User: The target is a DUF739 family protein from Actinomycetaceae.

Target sequence: MTLCATVGHMETIGTGGFDNANTAIGSVLNQYLFECDITKTHFAQVLNANKSVLSRKLRGRVTWSATEIATAAAFLGLEPNDIMPTMQIDGGKVYWQPAPYKPGYARPRTDLLCPRKDSNLRPTA

Starting nanobody, numbered sequentially along the chain: EVQLVESGGGLVQAGGSLRLSCVASGITVSTATLAWYRQPPGNERDWVATIRGDKTRYADSVKGRFTVSRDNAKNTLYLQMNSLEPEDTATYYCWDFENQIWGQGTLVTVSS

Predicted starting complex, target first:
């Protein structure tokens, strides 16, 4: 029932989001990959997927399973809730707000595959 | 209040160029993590490019043709689009990852 979806909901006016939850997940994951210089090839290996499938997941064309979300979070030193989007209803439309991106928060398990230049502490905030 | 306002869209012939602007207020463009997305007619928004500090990354479909830059004095993010093709037709949005807000978008139409 659409009424239950809108009753008691406090709208976030002008907020950004995505039409697709999988795209919102991919957005956050892409951002941590960008920050940590993790290649799609490496991340696909982590998820036990090929690069083509990963590329489609990151664009929201293929779904993310709970296991994949948990694995991605563990690899990045995050919790699953650091990746999971929140549903928002605005004007009768469903939007997916990505998890807050936290610069410098990820601690990827890259010591085996991707060389890192001198490891300096990132700001925790 | 954080605001992002895109401009610079318009009609352009294939092979042409445009520069889009995203004027920001309430954040500092030089330290923010910002991205360009585009939404082709009838499709979902698709990632184009990300910038933070001096680091940039581009979608494969635009690499070599599009360049992100910024003017810190004007608190403005730019997207220089060269060698435009009809498939680049879309509404272009800037996105602030930390505040999770879109601009209103600017329409780019590339005609053959």
């Amino acid at each position: 029932m659409t009424l239950c979806a809108t009753v008691g909901h406090m709208e976030t006016i002008g907020t950004g989001g995505f039409d697709n939850a999988n795209t919102a997940i991919g957005s956050v994951l892409n951002q941590y990959l960008f920050e940590c210089d993790i290649t799609k090839t490496h991340f696909a290996q982590v998820l036990n997927a090929n690069k083509s499938v990963l590329s489609r997941k990151l664009r929201g064309r293929v779904t993310w399973s709970a296991t994949e979300i948990a694995t991605a979070a563990a690899f990045l030193g995050l919790e699953p809730n650091d990746i999971m989007p929140t549903m928002q209803i605005d004007g009768g439309k469903v939007y997916w707000q990505p998890a807050p991106y936290k610069p410098g928060y990820a601690r990827p398990r890259t010591d085996l595959l991707c060389p890192r230049k001198d490891s300096n502490l990132r700001p925790t905030a | 209040e954080v605001q992002l306002v895109e401009s610079g869209g318009g009609l352009v012939q294939a092979g042409g160029s445009l520069r889009l602007s995203c004027v920001a207020s309430g954040i500092t463009v030089s330290t923010a993590t910002l991205a360009w997305y585009r939404q082709p007619p009838g499709n979902e928004r698709d990632w184009v490019a990300t910038i933070r500090g001096d680091k940039t990354r581009y979608a494969d479909s635009v690499k070599g043709r599009f360049t992100v830059s910024r003017d810190n004095a004007k608190n403005t993010l730019y997207l220089q689009m060269n060698s435009l093709e009809p498939e680049d037709t879309a509404t272009y949005y800037c996105w602030d990852f930390e505040n999770q807000i879109w601009g209103q978008g600017t329409l780019v139409t590339v005609s053959s």

Advisor: All structures and binding effects described here are computed, and none is measured.

User: What does T33N do in the nanobody's CDR1?

Advisor: T33N is computed to be about neutral. Thr33 only grazes the target's Gln31 and Tyr101, whereas the asparagine amide hydrogen-bonds to Gln31. Binder Arg52 also gains packing on Tyr101, but binder Lys55 and Gln100 lose hydrogen bonds to the backbone of target Phe34 and Ala99, respectively. The gains and losses may cancel, and the starting design remains the parent.

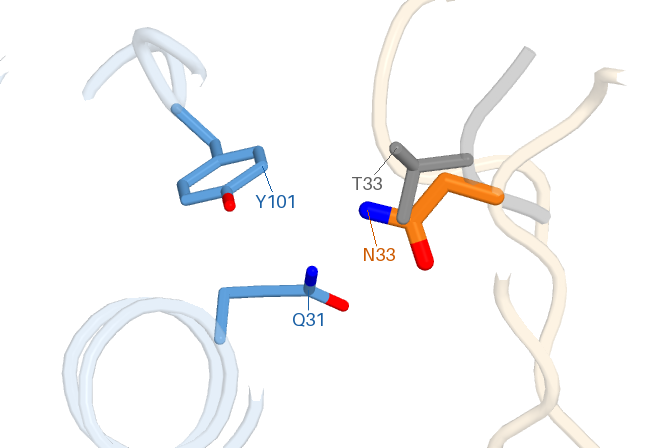
T33N beside target Gln31 and Tyr101, with the old side chain gray, the new one orange and target residues blue. Here and below, any dashes link polar atoms that lie close in one sampled model; the text goes by what most predictions agree on, which may be fewer bonds.

User: And F97L, in CDR3?

Advisor: That mutation is computed to be unfavorable. Binder Phe97 packs against Gln31 on a target helix, and with leucine the candidate has no reliable binding pose. Leucine is also hydrophobic, so the shape of the side chain probably matters. Phe97 stays.

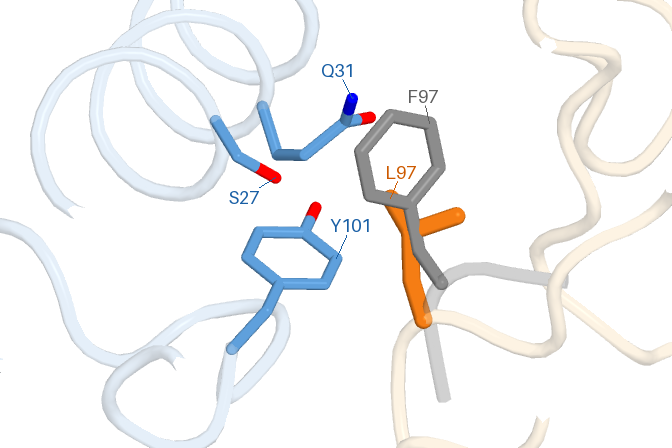
F97L with target Ser27, Gln31 and Tyr101.

User: What about Q100E, also in CDR3?

Advisor: Q100E is computed to be strongly unfavorable and is dropped. Binder Gln100 pairs its backbone with target Gly16, packs on Pro98, and hydrogen-bonds to Gln97 and the backbone of Pro98 and Ala99. The glutamate candidate cannot be placed with confidence. Glutamate has a similar shape, but trades a hydrogen-bond donor for a negative charge, which should suit backbone carbonyls poorly.

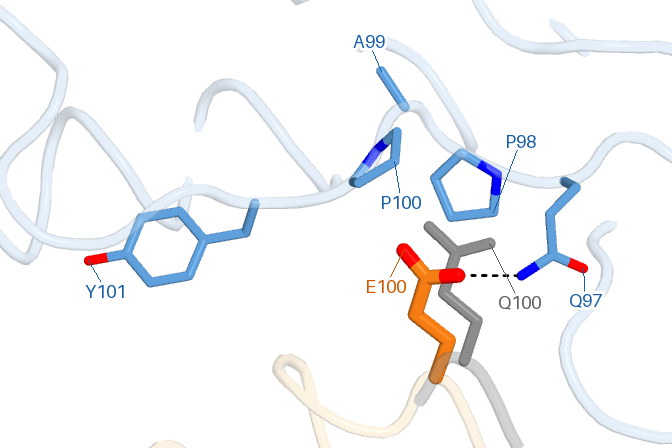
Q100E with the target stretch from Gln97 to Tyr101.

User: How does Q100R fare?

Advisor: It is computed to be favorable, and this candidate becomes the parent. Arginine keeps the hydrogen bond to the target's Pro98 backbone and packs on target Gln97 and Pro100, although glutamine's other hydrogen bonds are absent here. A long side chain ending in a flat group of donors plausibly suits this proline-rich loop.

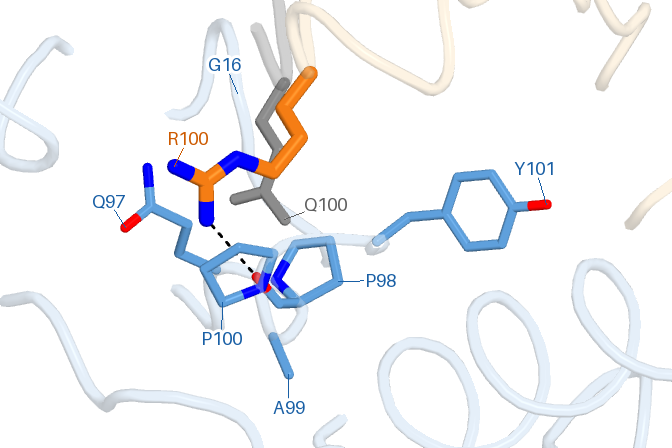
Q100R with target Gly16 and Gln97 through Tyr101.

User: What happens with K55V in CDR2?

Advisor: The effect is computed to be strongly unfavorable. Binder Lys55 packs on target Phe34, hydrogen-bonds to the backbone of Phe34 and Glu35, and forms a salt bridge with Asp37. Short, nonpolar valine can supply neither the charge nor those bonds, which may be why no dependable pose emerges. The parent keeps lysine.

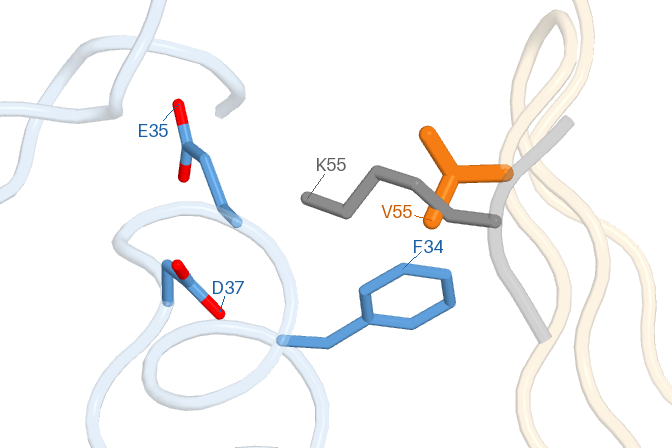
K55V with target Phe34, Glu35 and Asp37.

User: And R57A, in the same loop?

Advisor: R57A is computed to be favorable and joins Q100R in the parent. Binder Arg57 packs on target Phe34, and so does alanine, so the contacts do not explain the gain. Possibly a methyl group is enough here, and a long, flexible, charged side chain only adds a cost.

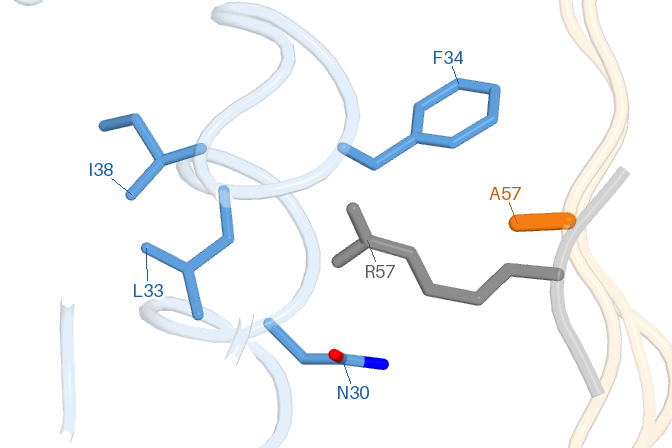
R57A with target Asn30, Leu33, Phe34 and Ile38.

User: What does R100M do?

Advisor: It is computed to be highly unfavorable, so arginine stays. In this parent, binder Arg100 lies against target Gln97, Pro98 and Pro100 and hydrogen-bonds to the Pro98 backbone. Methionine retains only the packing on Pro100, and binder Glu44 loses its salt bridge with target Arg61. Length without a polar tip appears insufficient.

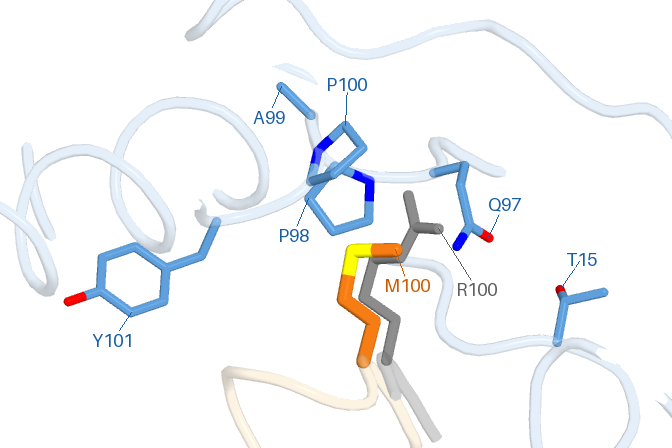
R100M with target Thr15 and Gln97 through Tyr101.

User: What about F97D + R100I?

Advisor: Together they are computed to be strongly unfavorable, and neither is kept. Binder Phe97 packs on target Gln31 and Tyr101, while Arg100 holds the target's Gln97 to Pro100 stretch. The candidate has no trustworthy pose. Aspartate puts a charge at a packing site and isoleucine removes side-chain donors, so either or both could be responsible.

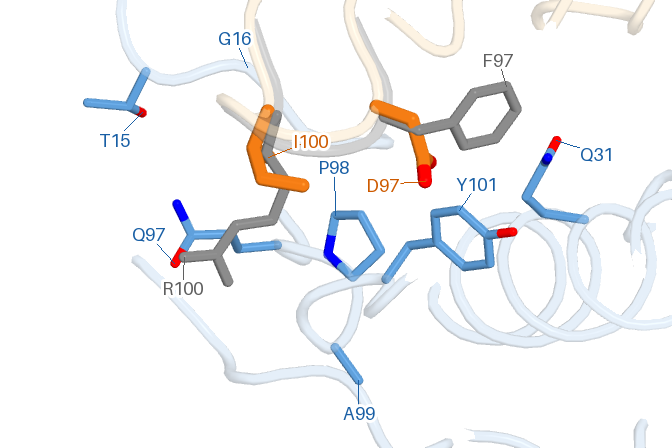
F97D + R100I laid onto the parent's pose, with target residues including Gln31, Gln97, Pro98 and Tyr101.

User: And R100T + I101R?

Advisor: This pair is computed to be unfavorable, leaving the parent unchanged. Threonine hydrogen-bonds to target Gln97 and packs on Pro98 and Pro100, but lacks arginine's bond to the Pro98 backbone. Binder Ile101 only brushes target Thr15 and Gly16, and Arg101 brushes just Thr15.

Elsewhere, binder Thr33 gains packing on target Gln31 and Tyr101, and binder Phe97 gains a backbone hydrogen bond with Tyr101. The lost Pro98 bond may outweigh these additions, though the two mutations are not separated.

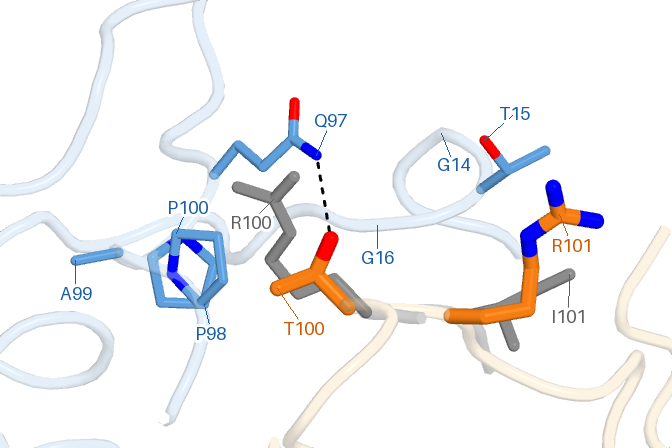
R100T + I101R with target Gly14 through Gly16 and Gln97 through Pro100.

User: How does F97P + I101R turn out?

Advisor: The combination is computed to be favorable, and both mutations enter the parent. Like phenylalanine, binder Pro97 packs on target Gln31 and Tyr101, and it adds a backbone-to-backbone hydrogen bond with Tyr101. Binder Thr33 also gains packing on Tyr101, while Arg101 again only skims target Thr15. Proline may hold CDR3 in a useful shape, but this candidate cannot assign the credit to either mutation.

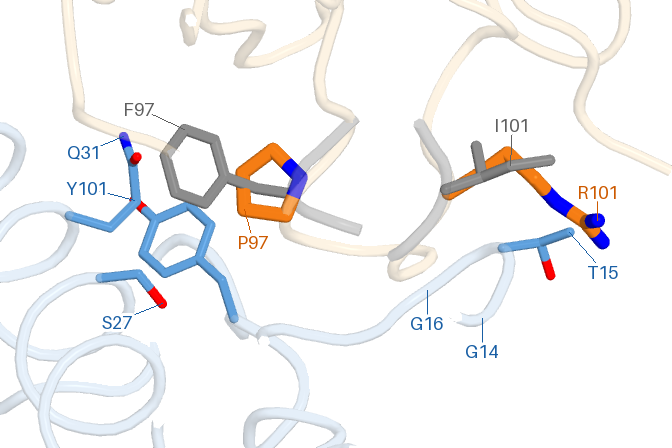
F97P + I101R with target Gly14 through Gly16, Ser27, Gln31 and Tyr101.

User: What does R52P do in CDR2?

Advisor: R52P is computed to be very unfavorable and is set aside. Binder Arg52 packs on target Phe34, and the proline candidate finds no convincing pose. Proline shortens the side chain, removes a backbone donor and restricts the backbone, which could distort the loop that also carries binder Lys55.

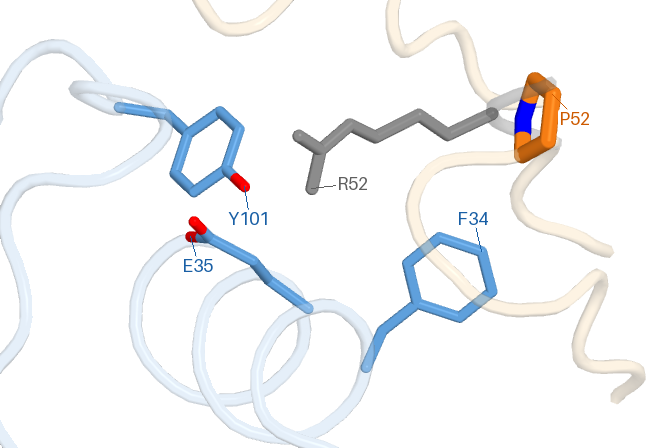
R52P laid onto the parent's pose, with target Phe34, Glu35 and Tyr101.

User: What about R100K?

Advisor: Although it keeps the charge, R100K is computed to be strongly unfavorable. Binder Arg100 now hydrogen-bonds to target Gln97 as well as the Pro98 backbone. Lysine still packs on target Pro98 and Pro100 but loses those bonds and the Gln97 packing, and binder Trp102 loses its backbone bond with target Thr15. Arginine's broad guanidinium group seems to offer more than positive charge, and it stays.

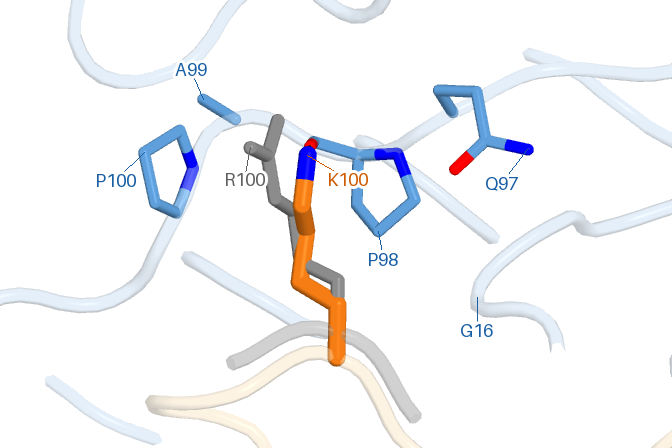
R100K with target Gly16 and Gln97 through Pro100.

User: And R101T?

Advisor: It is computed to make little difference, so the parent retains Arg101. That residue scarcely reaches target Thr15, and threonine makes no consistent target contact. The earlier gain therefore seems not to require arginine here, which points toward Pro97 without excluding a benefit from removing Ile101.

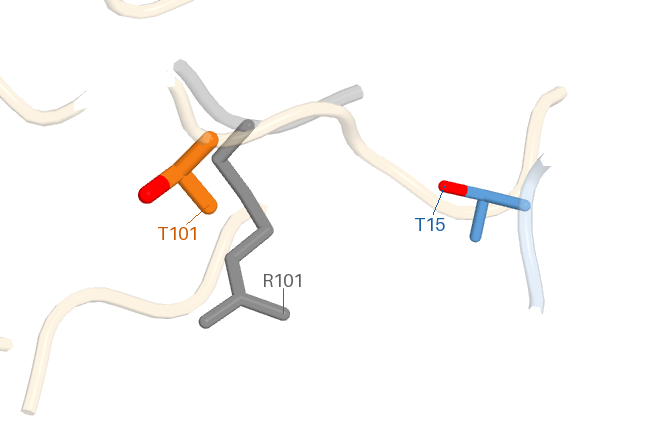
R101T with target Thr15.

User: How does T33I fare?

Advisor: T33I is computed to be unfavorable. Binder Thr33 packs on target Tyr101, and isoleucine keeps that contact while also reaching Phe34, so the contacts give no clear reason for the decline. Since asparagine is tolerated in the starting design, the site may prefer a small polar residue. Threonine stays.

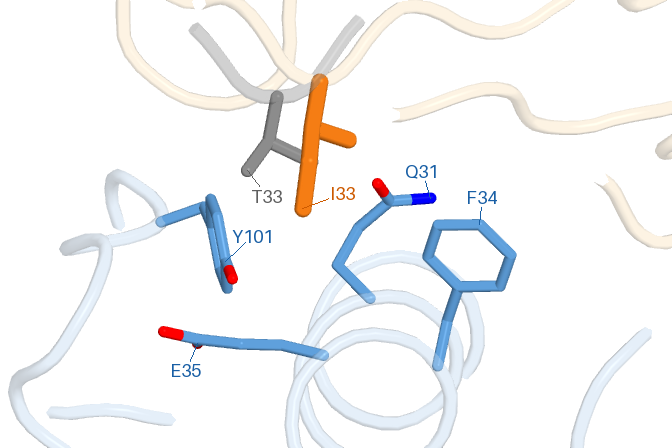
T33I with target Gln31, Phe34, Glu35 and Tyr101.

User: What happens with R100E?

Advisor: The charge reversal is computed to be strongly unfavorable and is not adopted. Binder Arg100 packs along target Gln97, Pro98 and Pro100 and bonds to Gln97 and the Pro98 backbone, whereas glutamate leaves the pose uncertain. As with Q100E, a carboxylate seems mismatched to a site that takes hydrogen-bond donors.

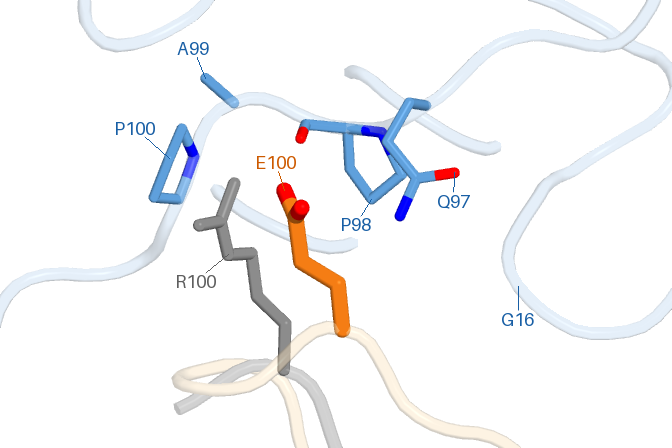
R100E with target Gly16 and Gln97 through Pro100.

User: What about T50I + R52K in CDR2?

Advisor: These mutations are computed to be highly unfavorable together, and the parent is unchanged. Binder Thr50 and Arg52 both pack on target Phe34. Their replacements do too, with Ile50 also reaching target Asn30 and Gln31. However, binder Glu44 now sits near target Asp19, bringing negative charges together. The added bulk may shift the nanobody, but neither mutation can be singled out.

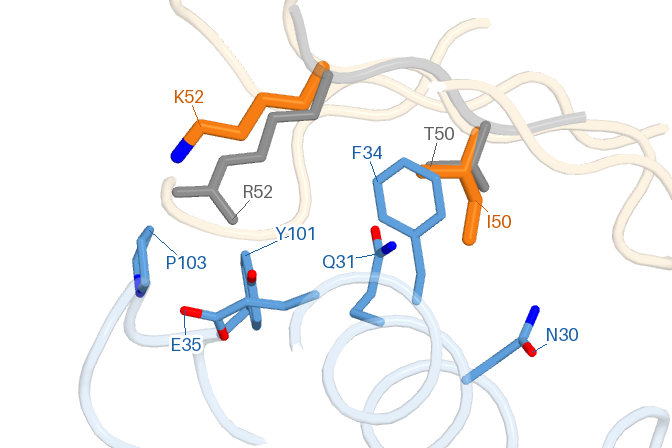
T50I + R52K with target residues including Asn30, Gln31 and Phe34.

User: And K55T?

Advisor: K55T is computed to be strongly unfavorable, so lysine remains. Threonine preserves the packing on target Phe34 but loses the salt bridge with Asp37 and the bonds to the Phe34 and Glu35 backbone. A new hydrogen bond from binder Thr50 to target Gln31 does not compensate. Together with K55V, this suggests that the site needs lysine's reach and charged tip.

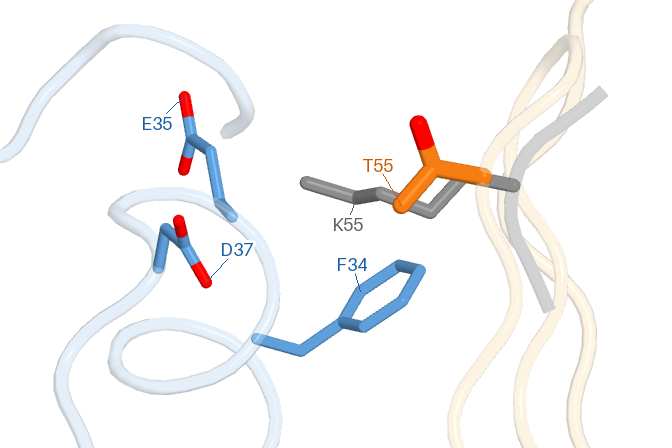
K55T with target Phe34, Glu35 and Asp37.

User: Which design comes out best overall?

Advisor: The design carrying R57A + F97P + Q100R + I101R is computed to be much more favorable than the start, and its interface is predicted with confidence.

Its sequence is: EVQLVESGGGLVQAGGSLRLSCVASGITVSTATLAWYRQPPGNERDWVATIRGDKTAYADSVKGRFTVSRDNAKNTLYLQMNSLEPEDTATYYCWDPENRRWGQGTLVTVSS

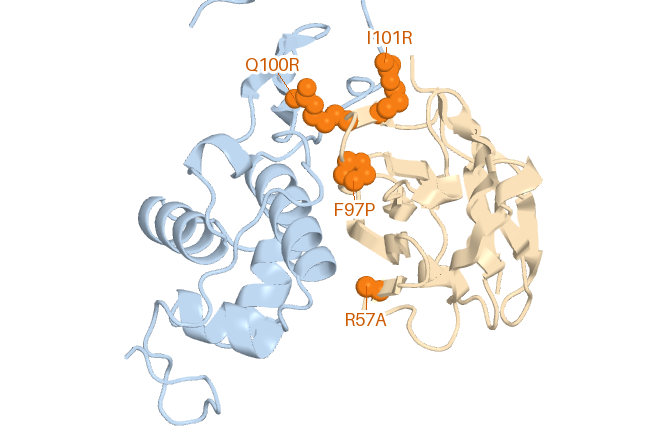
The final complex, with the target pale blue, the binder pale orange and side chains that differ from the start as orange spheres.

User: What does this target want from a binder?

Advisor: The predictions favor a CDR2 that gathers around target Phe34, using Thr50, Arg52, a small Ala57 and a Lys55 that reaches target Asp37 and the nearby backbone. In CDR3, they favor arginine at binder position 100, packing and donating hydrogen bonds along the target's Gln97 to Pro100 stretch. Binder Pro97, introduced alongside Arg101, fits against target Gln31 and Tyr101, with a small polar residue at binder position 33 nearby. Binder position 101 accepts arginine or threonine.

Other modelled contacts come from residues left unmutated. Binder Tyr37, Trp95 and Trp102 pack on target Phe18, and binder Asp46 forms salt bridges with target Arg59 and Arg61.

The predictions argue against short, uncharged side chains at binder position 55, proline at 52, leucine at 97, isoleucine at 33, and glutamate, methionine or even lysine at 100. They also disfavor T50I + R52K, F97D + R100I and R100T + I101R as pairs. Extra hydrophobic contact alone does not improve predicted binding here, and well-placed hydrogen-bond donors at binder positions 55 and 100 appear most worth protecting.